The target is single-stranded DNA-binding protein from Bacillaceae.

Target sequence: MNQVVLKGRVVADLEMRFTPGGKGVISGTLAVQRRFKNQDGNYDADFIDFVQWGEKPAEILSKYVSKGDELTIAGEMRTRIYENNEGRKVKVTECHVEKFDLPSKPKSQGNQNDNSQSDSGYDDPFGGGAINISSDDLPF

Starting binder sequence: GYAGRVRGMPNDEMYRFAFRVMKRVDDRAEIERVFLAALDVLVARIEAARGDPAAFAEAMEAHRQFYYLSRYKFGERSAVAQRLLREGRRLAQ

Predicted complex (target, then binder):
């Protein structure tokens, strides 16, 4: 069982990047406030990285979600390891988003809570618009 | 304009700037000018990095990201995406 639900504020404008196969991914970080005040009377926050695959959900997030907005996401925590410039292995832990609820804006019941639950990660979420090439082929 | 702002930006900042411009600006020609200004900067940086394999690889990856973003925004057959592709292929040799 690997499931997480997070509600927090987006700490910076979202960033879209692309895999070697040209598939788009949007990423960001949520500041999730802890339940109890610290010794100074303030609430600490946890900063949790997230990624959303799929052109349609990425477009929706980039359009409606800005720095400082509240966002609710549900998905699974995944890890990856890469080697940095110093030859050291670095572990990254990210929430891979399966479903999200948009920030509170002028409401339309259910219509503004678009999600990507049918999008199971690395599938071609662009429908027929994706490039039909090997995902390992670099254009240069 | 927006296109004049890319000079002096690190590659990652330039990319985020281009992404913000294409999201918030409705004038396609202005967005295209930003991408073409970024292309000029990327070409110069890639050529300058040829003596440093790590810097070259990093600069080429930045160029690939701009190409993918241009393709996403303007389409694979657009003049901007095709120009980024041709320059990327030339620079990679």
């Amino acid at each position: 069982m690997n499931q997480v639900v997070l509600k927090g504020r987006v700490v910076a404008d979202l960033e879209m990047r692309f895999t070697p196969g040209g598939k788009g991914v949007i990423s960001g970080t949520l500041a999730v406030q802890r339940r109890f005040k610290n010794q100074d009377g303030n609430y600490d926050a946890d900063f949790i990285d997230f990624v959303q695959w799929g052109e349609k959900p990425a477009e929706i997030l980039s359009k409606y979600v800005s720095k400082g907005d509240e966002l609710t996401i549900a998905g699974e925590m995944r890890t990856r390891i890469y080697e940095n410039n110093e030859g050291r292995k670095v572990k990254v832990t990210e929430c891979h988003v399966e479903k999200f609820d948009l920030p509170s804006k002028p409401k339309s019941q259910g219509n503004q809570n678009d999600n990507s639950q049918s999008d199971s990660g690395y599938d071609d979420p662009f429908g027929g618009g994706a490039i039909n090439i090997s995902s390992d082929d670099l254009p240069f | 304009g927006y296109a004049g702002r890319v000079r002096g930006m690190p590659n990652d900042e330039m990319y985020r700037f281009a992404f913000r411009v294409m999201k918030r600006v409705d004038d396609r020609a202005e967005i295209e000018r930003v991408f073409l200004a970024a292309l000029d900067v990327l070409v110069a940086r890639i050529e300058a990095a040829r003596g440093d394999p790590a810097a070259f690889a990093e600069a080429m990856e930045a160029h690939r990201q701009f190409y993918y973003l241009s393709r996403y925004k303007f389409g694979e057959r657009s003049a901007v995406a095709q120009r980024l592709l041709r320059e990327g292929r030339r620079l990679a040799q």

Every complex described here is a computed model, and every binding outcome is a prediction drawn from such models, not a measurement.

The first trial is His63Phe/Tyr72Lys, both in helix 4 of the binder. His63 rests against the target's C-terminal Phe140, while Tyr72 lies across target Met16, Phe18 and Glu55. Predicted affinity falls sharply, and the starting sequence remains the working design. The variant cannot be placed reliably on the target. Lysine might complement Glu55, but probably covers the methionine and phenylalanine less well than a ring does; either swap could be responsible.

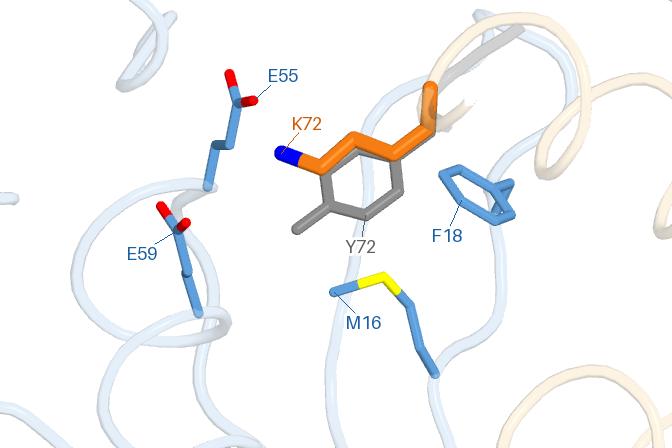
Tyr72Lys with target Met16, Phe18, Glu55 and Glu59, showing the old side chain in gray, the new in orange and target residues in blue. The close-ups each come from a single predicted structure, whose polar contacts are dashed; the discussion ignores those that don't recur across predictions.

Next comes Asp12Gln/Gln65Thr. Asp12, in helix 2, only grazes target Arg17, whereas Gln65, in helix 4, leans on target Phe18 and hydrogen-bonds to its backbone. The calculation strongly disfavors the pair and gives no dependable complex. Threonine may be too short to reach that backbone, though its effect is not separated from the other swap's.

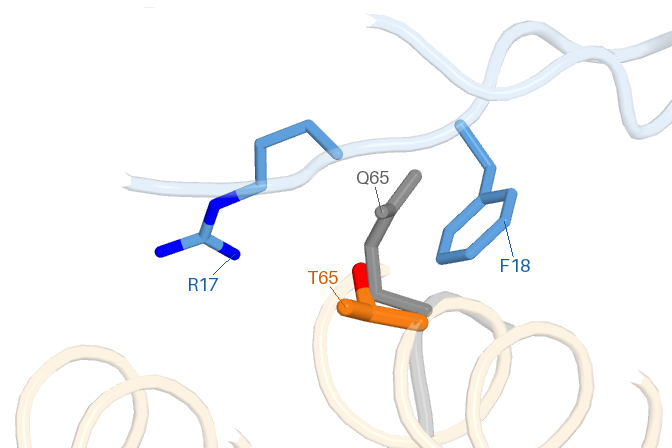
Gln65Thr with target Arg17 and Phe18.

Phe19Leu/Glu61Tyr changes a helix 2 ring that touches target Met16 and a helix 4 glutamate with no consistent partner. Predicted binding is improved, and this becomes the working design. Leu19 sits against target Glu15, Tyr61 reaches target Ile131, and binder Lys23 gains a hydrogen bond to target Ser66. The benefit could come from the added nonpolar contact or from helix 2 settling differently around a smaller side chain.

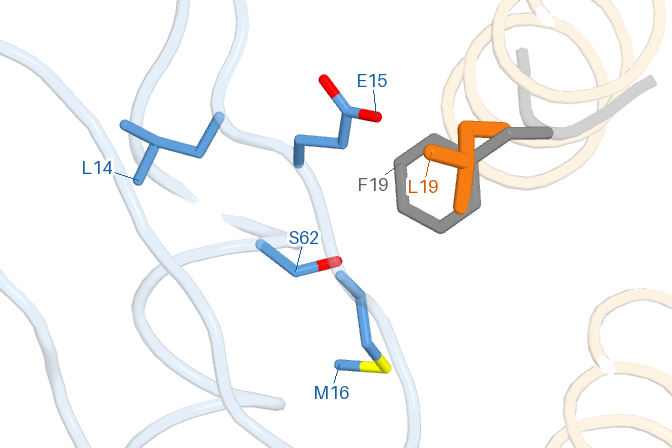
Phe19Leu with target Leu14, Glu15, Met16 and Ser62.

Asp12Glu/Tyr15Phe makes two swaps in helix 2. In the working design, Asp12 forms a salt bridge with target Arg17, and Tyr15 lies on target Met16 and Arg17 while hydrogen-bonding to the Met16 backbone. The predicted effect is strongly negative, with no trustworthy arrangement of the chains. Phenylalanine lacks the hydroxyl for that hydrogen bond, a plausible cause, although this trial alone cannot clear the longer acid.

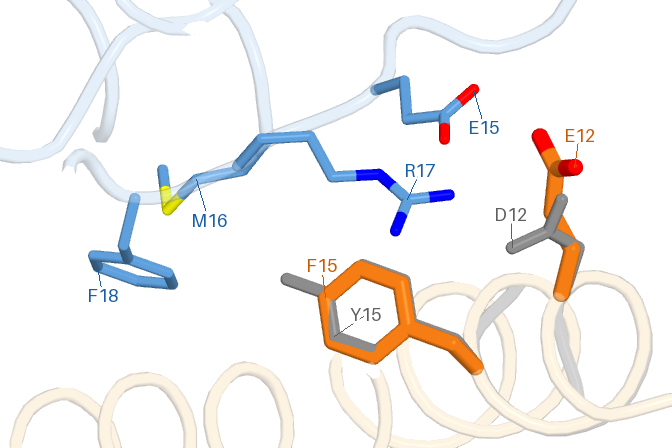
Tyr15Phe and Asp12Glu with target Glu15, Met16, Arg17 and Phe18.

Arg64Gln/Arg89Ile involves the target's C-terminal tail. Binder Arg64, in helix 4, runs along Leu138, Pro139 and Phe140 of that tail and hydrogen-bonds to the Phe140 backbone. Binder Arg89, in helix 5, touches Phe140 and bonds to the Pro139 backbone. Predicted binding is greatly reduced, and the binder's position becomes uncertain. Removing both long, positive side chains may leave the tail and its terminal carboxylate poorly held.

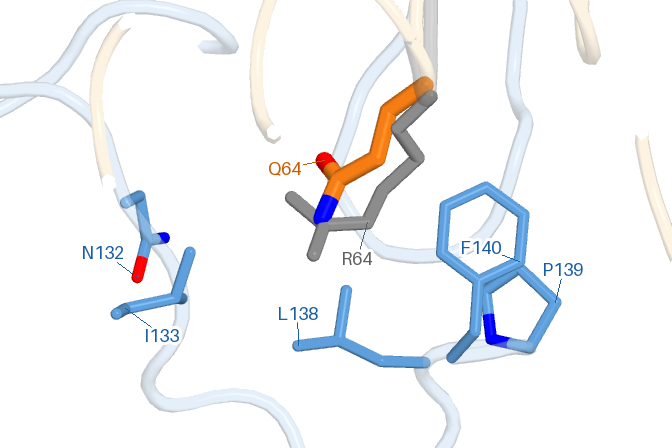
Arg64Gln with target Asn132, Ile133, Leu138, Pro139 and Phe140.

In Tyr15Phe/Arg64Thr, both outgoing residues hydrogen-bond to the target's main chain, at Met16 and Phe140 respectively. Predicted affinity drops steeply. There is no reliable model to inspect, but the missing hydroxyl at position 15 and the shorter reach at 64 could loosen separate parts of the interface at once.

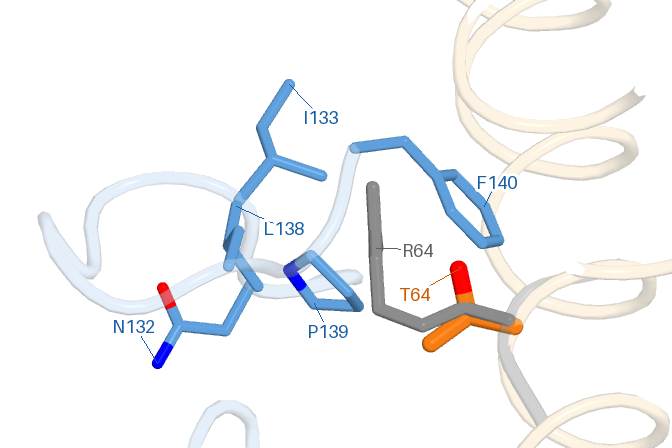
Arg64Thr with target Asn132, Ile133, Leu138, Pro139 and Phe140.

Leu84Ile/Leu85Glu alters neighbors in helix 5, where Leu84 just brushes target Phe140 and Leu85 presses against it. Predicted binding is reduced, so neither swap is kept. The binder shifts, and neither new residue holds a steady contact. Binder Met60 and His63 also let go of Phe140, and binder Arg64 loses target Leu138. The likeliest reading is that a carboxylate is unwelcome in the pocket around the terminal phenylalanine.

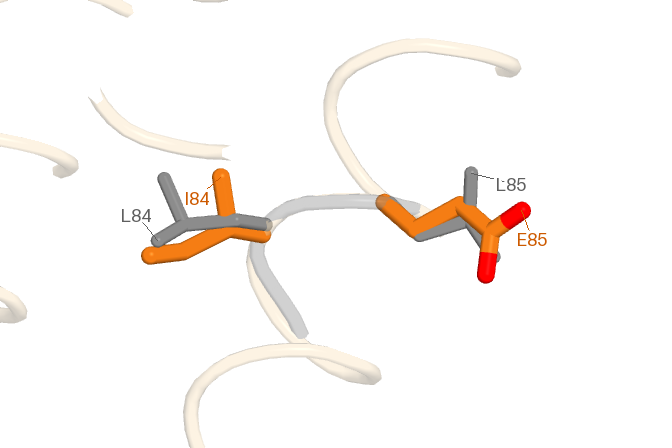
Leu85Glu and Leu84Ile, with no target residue near enough to be drawn.

The next trial is Tyr68Arg/Leu85Met. Tyr68, in helix 4, contacts target Phe18, Pro20, Gly22 and Pro139 and hydrogen-bonds to the Pro20 backbone; Leu85 adjoins target Phe140. This combination is heavily disfavored by the calculation, which finds no convincing fit. A flexible, charged arginine probably substitutes poorly for a flat ring among these residues, though the methionine may contribute.

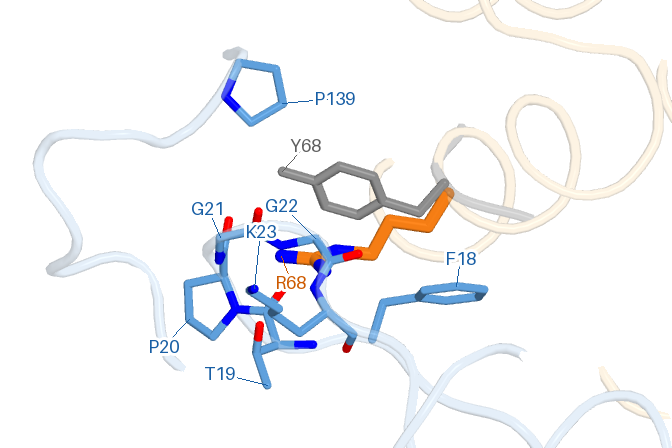
Tyr68Arg with target Phe18, Pro20, Gly22 and Pro139.

Tyr15Gln/Gln65His replaces the side chains that hydrogen-bond to the target backbone at Met16 and Phe18. The result is a large fall in predicted affinity, without a well-defined complex. Both replacements can form hydrogen bonds, which suggests that reach, orientation or packing also matters at one or both positions.

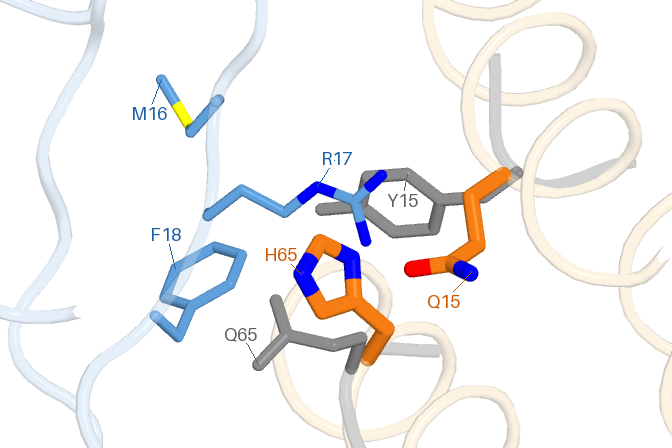
Gln65His and Tyr15Gln with target Met16, Arg17 and Phe18.

Arg64Gln/Tyr68Asn changes successive turns of helix 4, where the arginine lines the target's tail and the tyrosine spans from target Pro139 to the loop around Pro20. Predicted binding is much reduced, and the model leaves the docking unresolved. The smaller amides remain polar but presumably cannot fill the space between loop and tail.

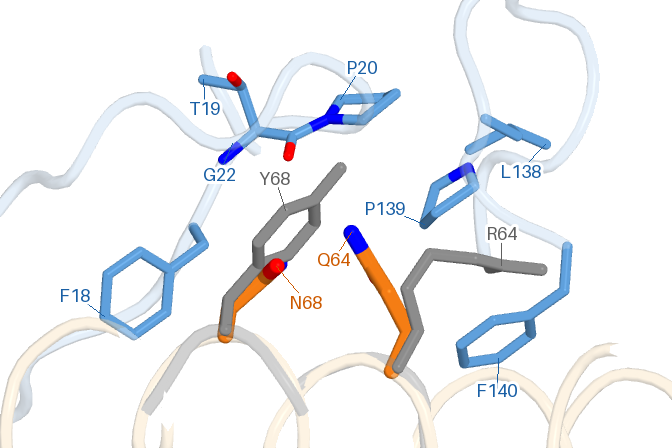
Tyr68Asn and Arg64Gln with target Phe18, Pro20, Pro139 and Phe140.

With Tyr15Gln/Arg64Leu, the binder gives up its ring on target Met16 and Arg17 and its arginine along target Leu138 to Phe140. The predicted effect is large and negative. Here the complex can be read: Gln15 keeps the Met16 backbone bond but loses the ring's packing, while Leu64 touches Pro139 and Phe140 without the Leu138 contact or the hydrogen bond. Binder Tyr72 also leaves target Phe18. New contacts from binder Tyr68 to target Gly22 and binder Leu85 to Pro139 apparently do not compensate. Each replacement seems to do only part of the original job.

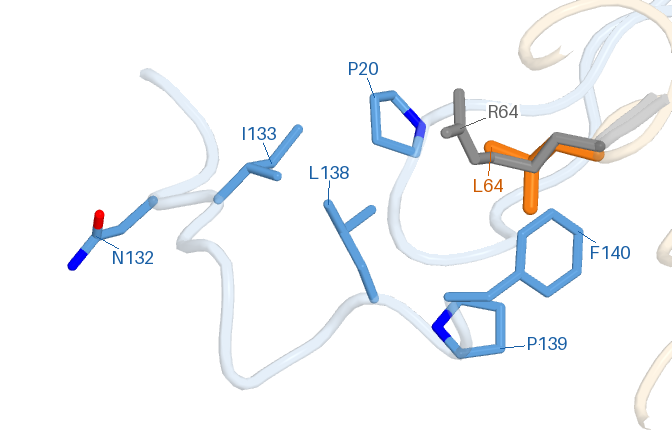
Arg64Leu with target Pro20, Leu138, Pro139 and Phe140.

Leu19Phe/Tyr61Asp restores the starting ring where leucine touches target Glu15, and puts an acid where tyrosine meets target Ile131. Predicted binding is essentially unchanged, and the working design keeps Leu19 and Tyr61. Phe19 contacts target Glu15, Met16 and Ser62, while Asp61 finds no lasting partner. Binder Tyr68 gains contacts with target Gly21 and Gly22, but binder Arg16 loses its salt bridge to Glu15, and binder Lys23 its hydrogen bonds to target Val65 and Ser66. Gains and losses may cancel, so the source of the earlier improvement stays unclear.

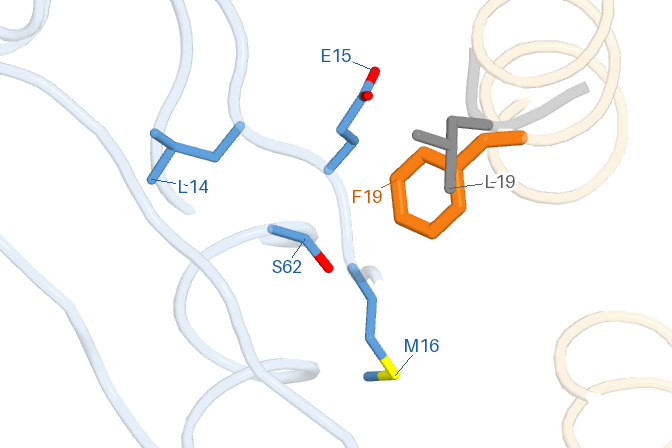
Leu19Phe with target Leu14, Glu15, Met16 and Ser62.

Tyr68Phe/Arg89Leu removes the groups that hydrogen-bond to the target backbone at Pro20 and Pro139. The predicted effect is about neutral, and the swaps are not carried forward. Phe68 lies against target Phe18, Pro20, Gly21 and Gly22, while Leu89 makes no persistent contact. Target Pro139 slips from binder positions 67 and 68, and target Phe140 from binder Leu85. Both hydrogen bonds appear dispensable here, perhaps because the ring at 68 still covers the loop.

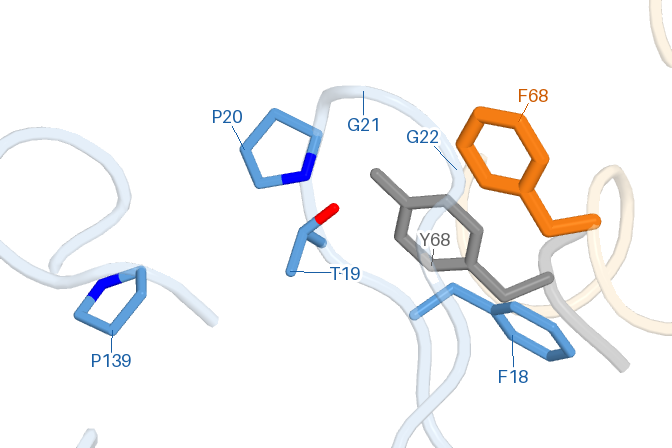
Tyr68Phe with target Phe18, Pro20, Gly21, Gly22 and Pro139.

Gln65Ile/Tyr68Ile exchanges residues that both touch target Phe18 and that bond to the target backbone at Phe18 and Pro20 respectively. Predicted affinity falls a long way, and no credible binding geometry emerges. Isoleucine offers neither an amide nor a flat face, and its branching is less comfortable in a helix, so hydrophobicity alone seems insufficient for this pair.

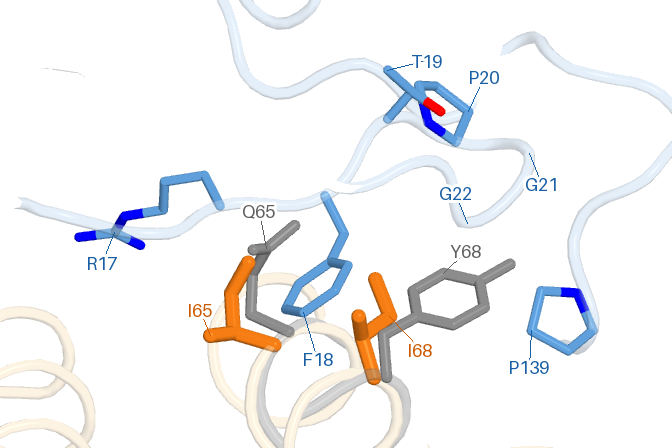
Tyr68Ile and Gln65Ile with target Arg17, Phe18, Pro20 and Pro139.

Asp12Glu/Lys23Leu returns to helix 2. Asp12 pairs with target Arg17, and Lys23 hydrogen-bonds to target Ser66 and to the backbone of target Ser62 and Val65. Predicted binding is greatly improved, and both swaps enter the working design. Glu12 preserves the salt bridge, Leu23 nestles against Glu59, Ser62 and Lys63 on a target helix, and binder Tyr72 gains a hydrogen bond to Glu59.

The carbon portions of those polar target residues may offer leucine a useful surface, whereas lysine's hydrogen bonds had to compete with water. Neither swap is tested alone, so the credit cannot be divided. Glutamate's acceptance here does make Tyr15Phe the likelier culprit in Asp12Glu/Tyr15Phe.

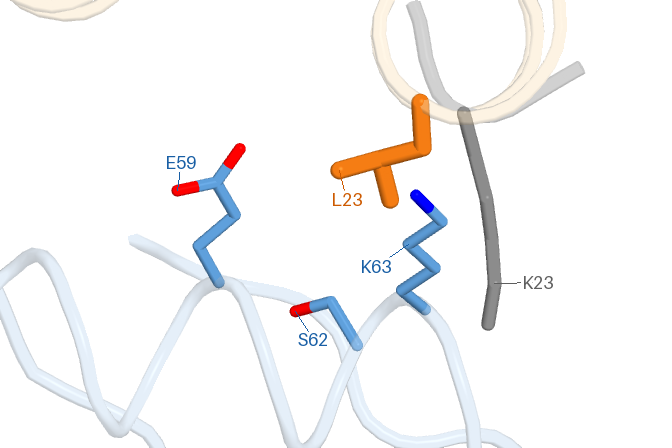
Lys23Leu with target Glu59, Ser62 and Lys63.

Leu23Tyr/Arg64Tyr puts rings in place of the leucine on that target helix and the arginine now touching target Leu138 and Phe140. The calculation disfavors this by a wide margin and cannot settle on a complex. Tyrosine may be too bulky at 23, or unable to reproduce arginine's charge and flexible reach at 64.

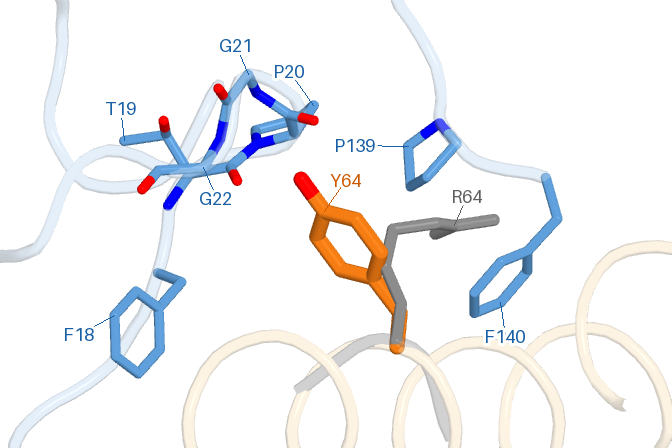
Arg64Tyr with target Phe18, Pro20, Pro139 and Phe140.

In Arg64Val/Tyr68Thr, the outgoing arginine bonds to the backbone of target Phe140, and the tyrosine covers target Phe18, Gly22 and Pro139. Predicted binding is severely reduced, with the binder's placement in doubt. As with the amides tried at these positions, shorter side chains probably leave the target's loop and tail unsupported.

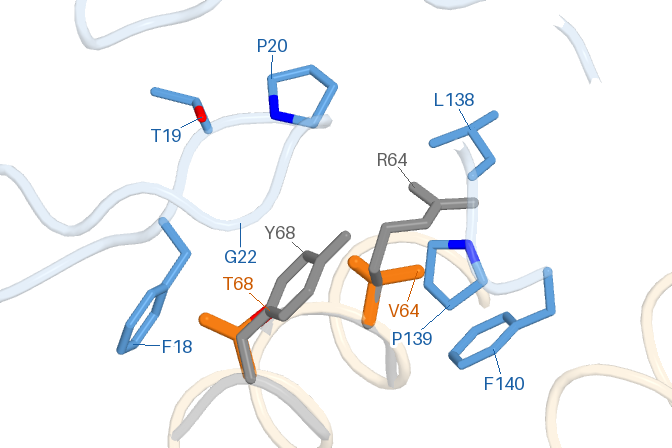
Tyr68Thr and Arg64Val with target Phe18, Gly22, Leu138, Pro139 and Phe140.

Tyr72Arg/Arg89Asn replaces the ring lying on target Met16, Phe18, Glu55 and Glu59, along with the arginine beside target Pro139 and Phe140. Predicted affinity falls sharply, and no new contacts can be assigned with confidence. Since position 89 accepted leucine earlier, suspicion rests mainly on losing Tyr72, although asparagine need not behave like leucine.

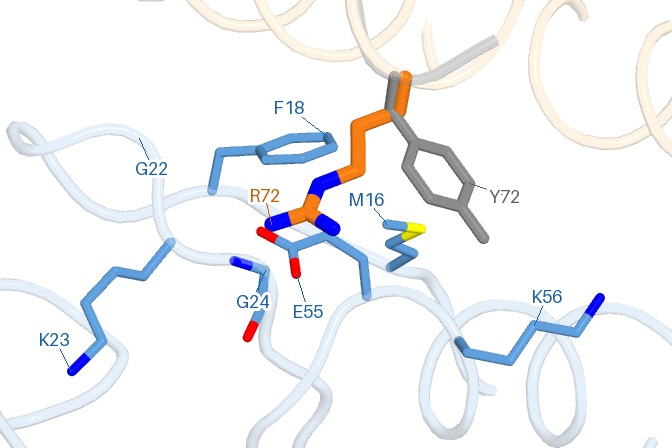
Tyr72Arg with target Met16, Phe18, Glu55 and Lys56.

The best design overall is the starting binder with Asp12Glu/Phe19Leu/Lys23Leu/Glu61Tyr. Its predicted binding is greatly improved over the start, and its interface is modeled with confidence.

Final binder sequence: GYAGRVRGMPNEEMYRFALRVMLRVDDRAEIERVFLAALDVLVARIEAARGDPAAFAEAMYAHRQFYYLSRYKFGERSAVAQRLLREGRRLAQ

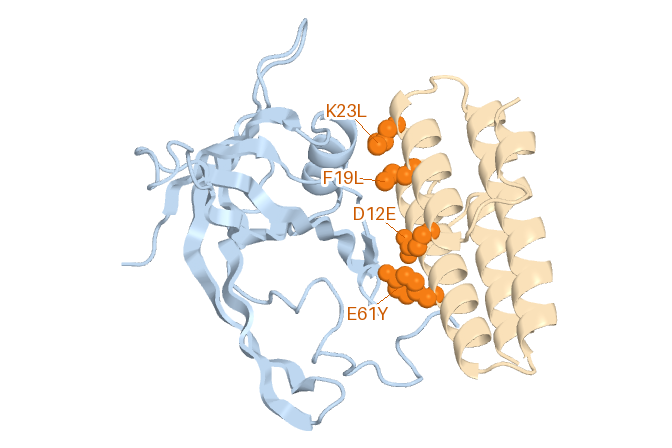
The whole final complex, with the target in pale blue, the binder in pale orange and side chains that differ from the start as orange spheres.

The predictions favor a binder that covers the target's Met16 to Gly22 stretch while holding its C-terminal tail, though the paired swaps make each position's role an inference. Along that stretch, they favor binder Tyr15 and Gln65, which combine packing with backbone hydrogen bonds, and aromatic rings at 68 and 72. The hydroxyl appears important at 15 and optional at 68. At the tail, they favor binder Arg64, with its reach and hydrogen bonding, and a largely nonpolar pocket of binder Met60, His63, Tyr67 and Leu85 around target Phe140. On helix 2, the favored combination is glutamate at 12 facing target Arg17 and leucine at 23 against the target helix.

Binder positions 19, 61 and 89 appear to allow some latitude. The predictions argue against charge at 85, positive side chains in place of the rings at 68 and 72 even with target acids near the latter, small residues at 68, and replacements at 15, 64 or 65 that supply only the packing or only the hydrogen bond.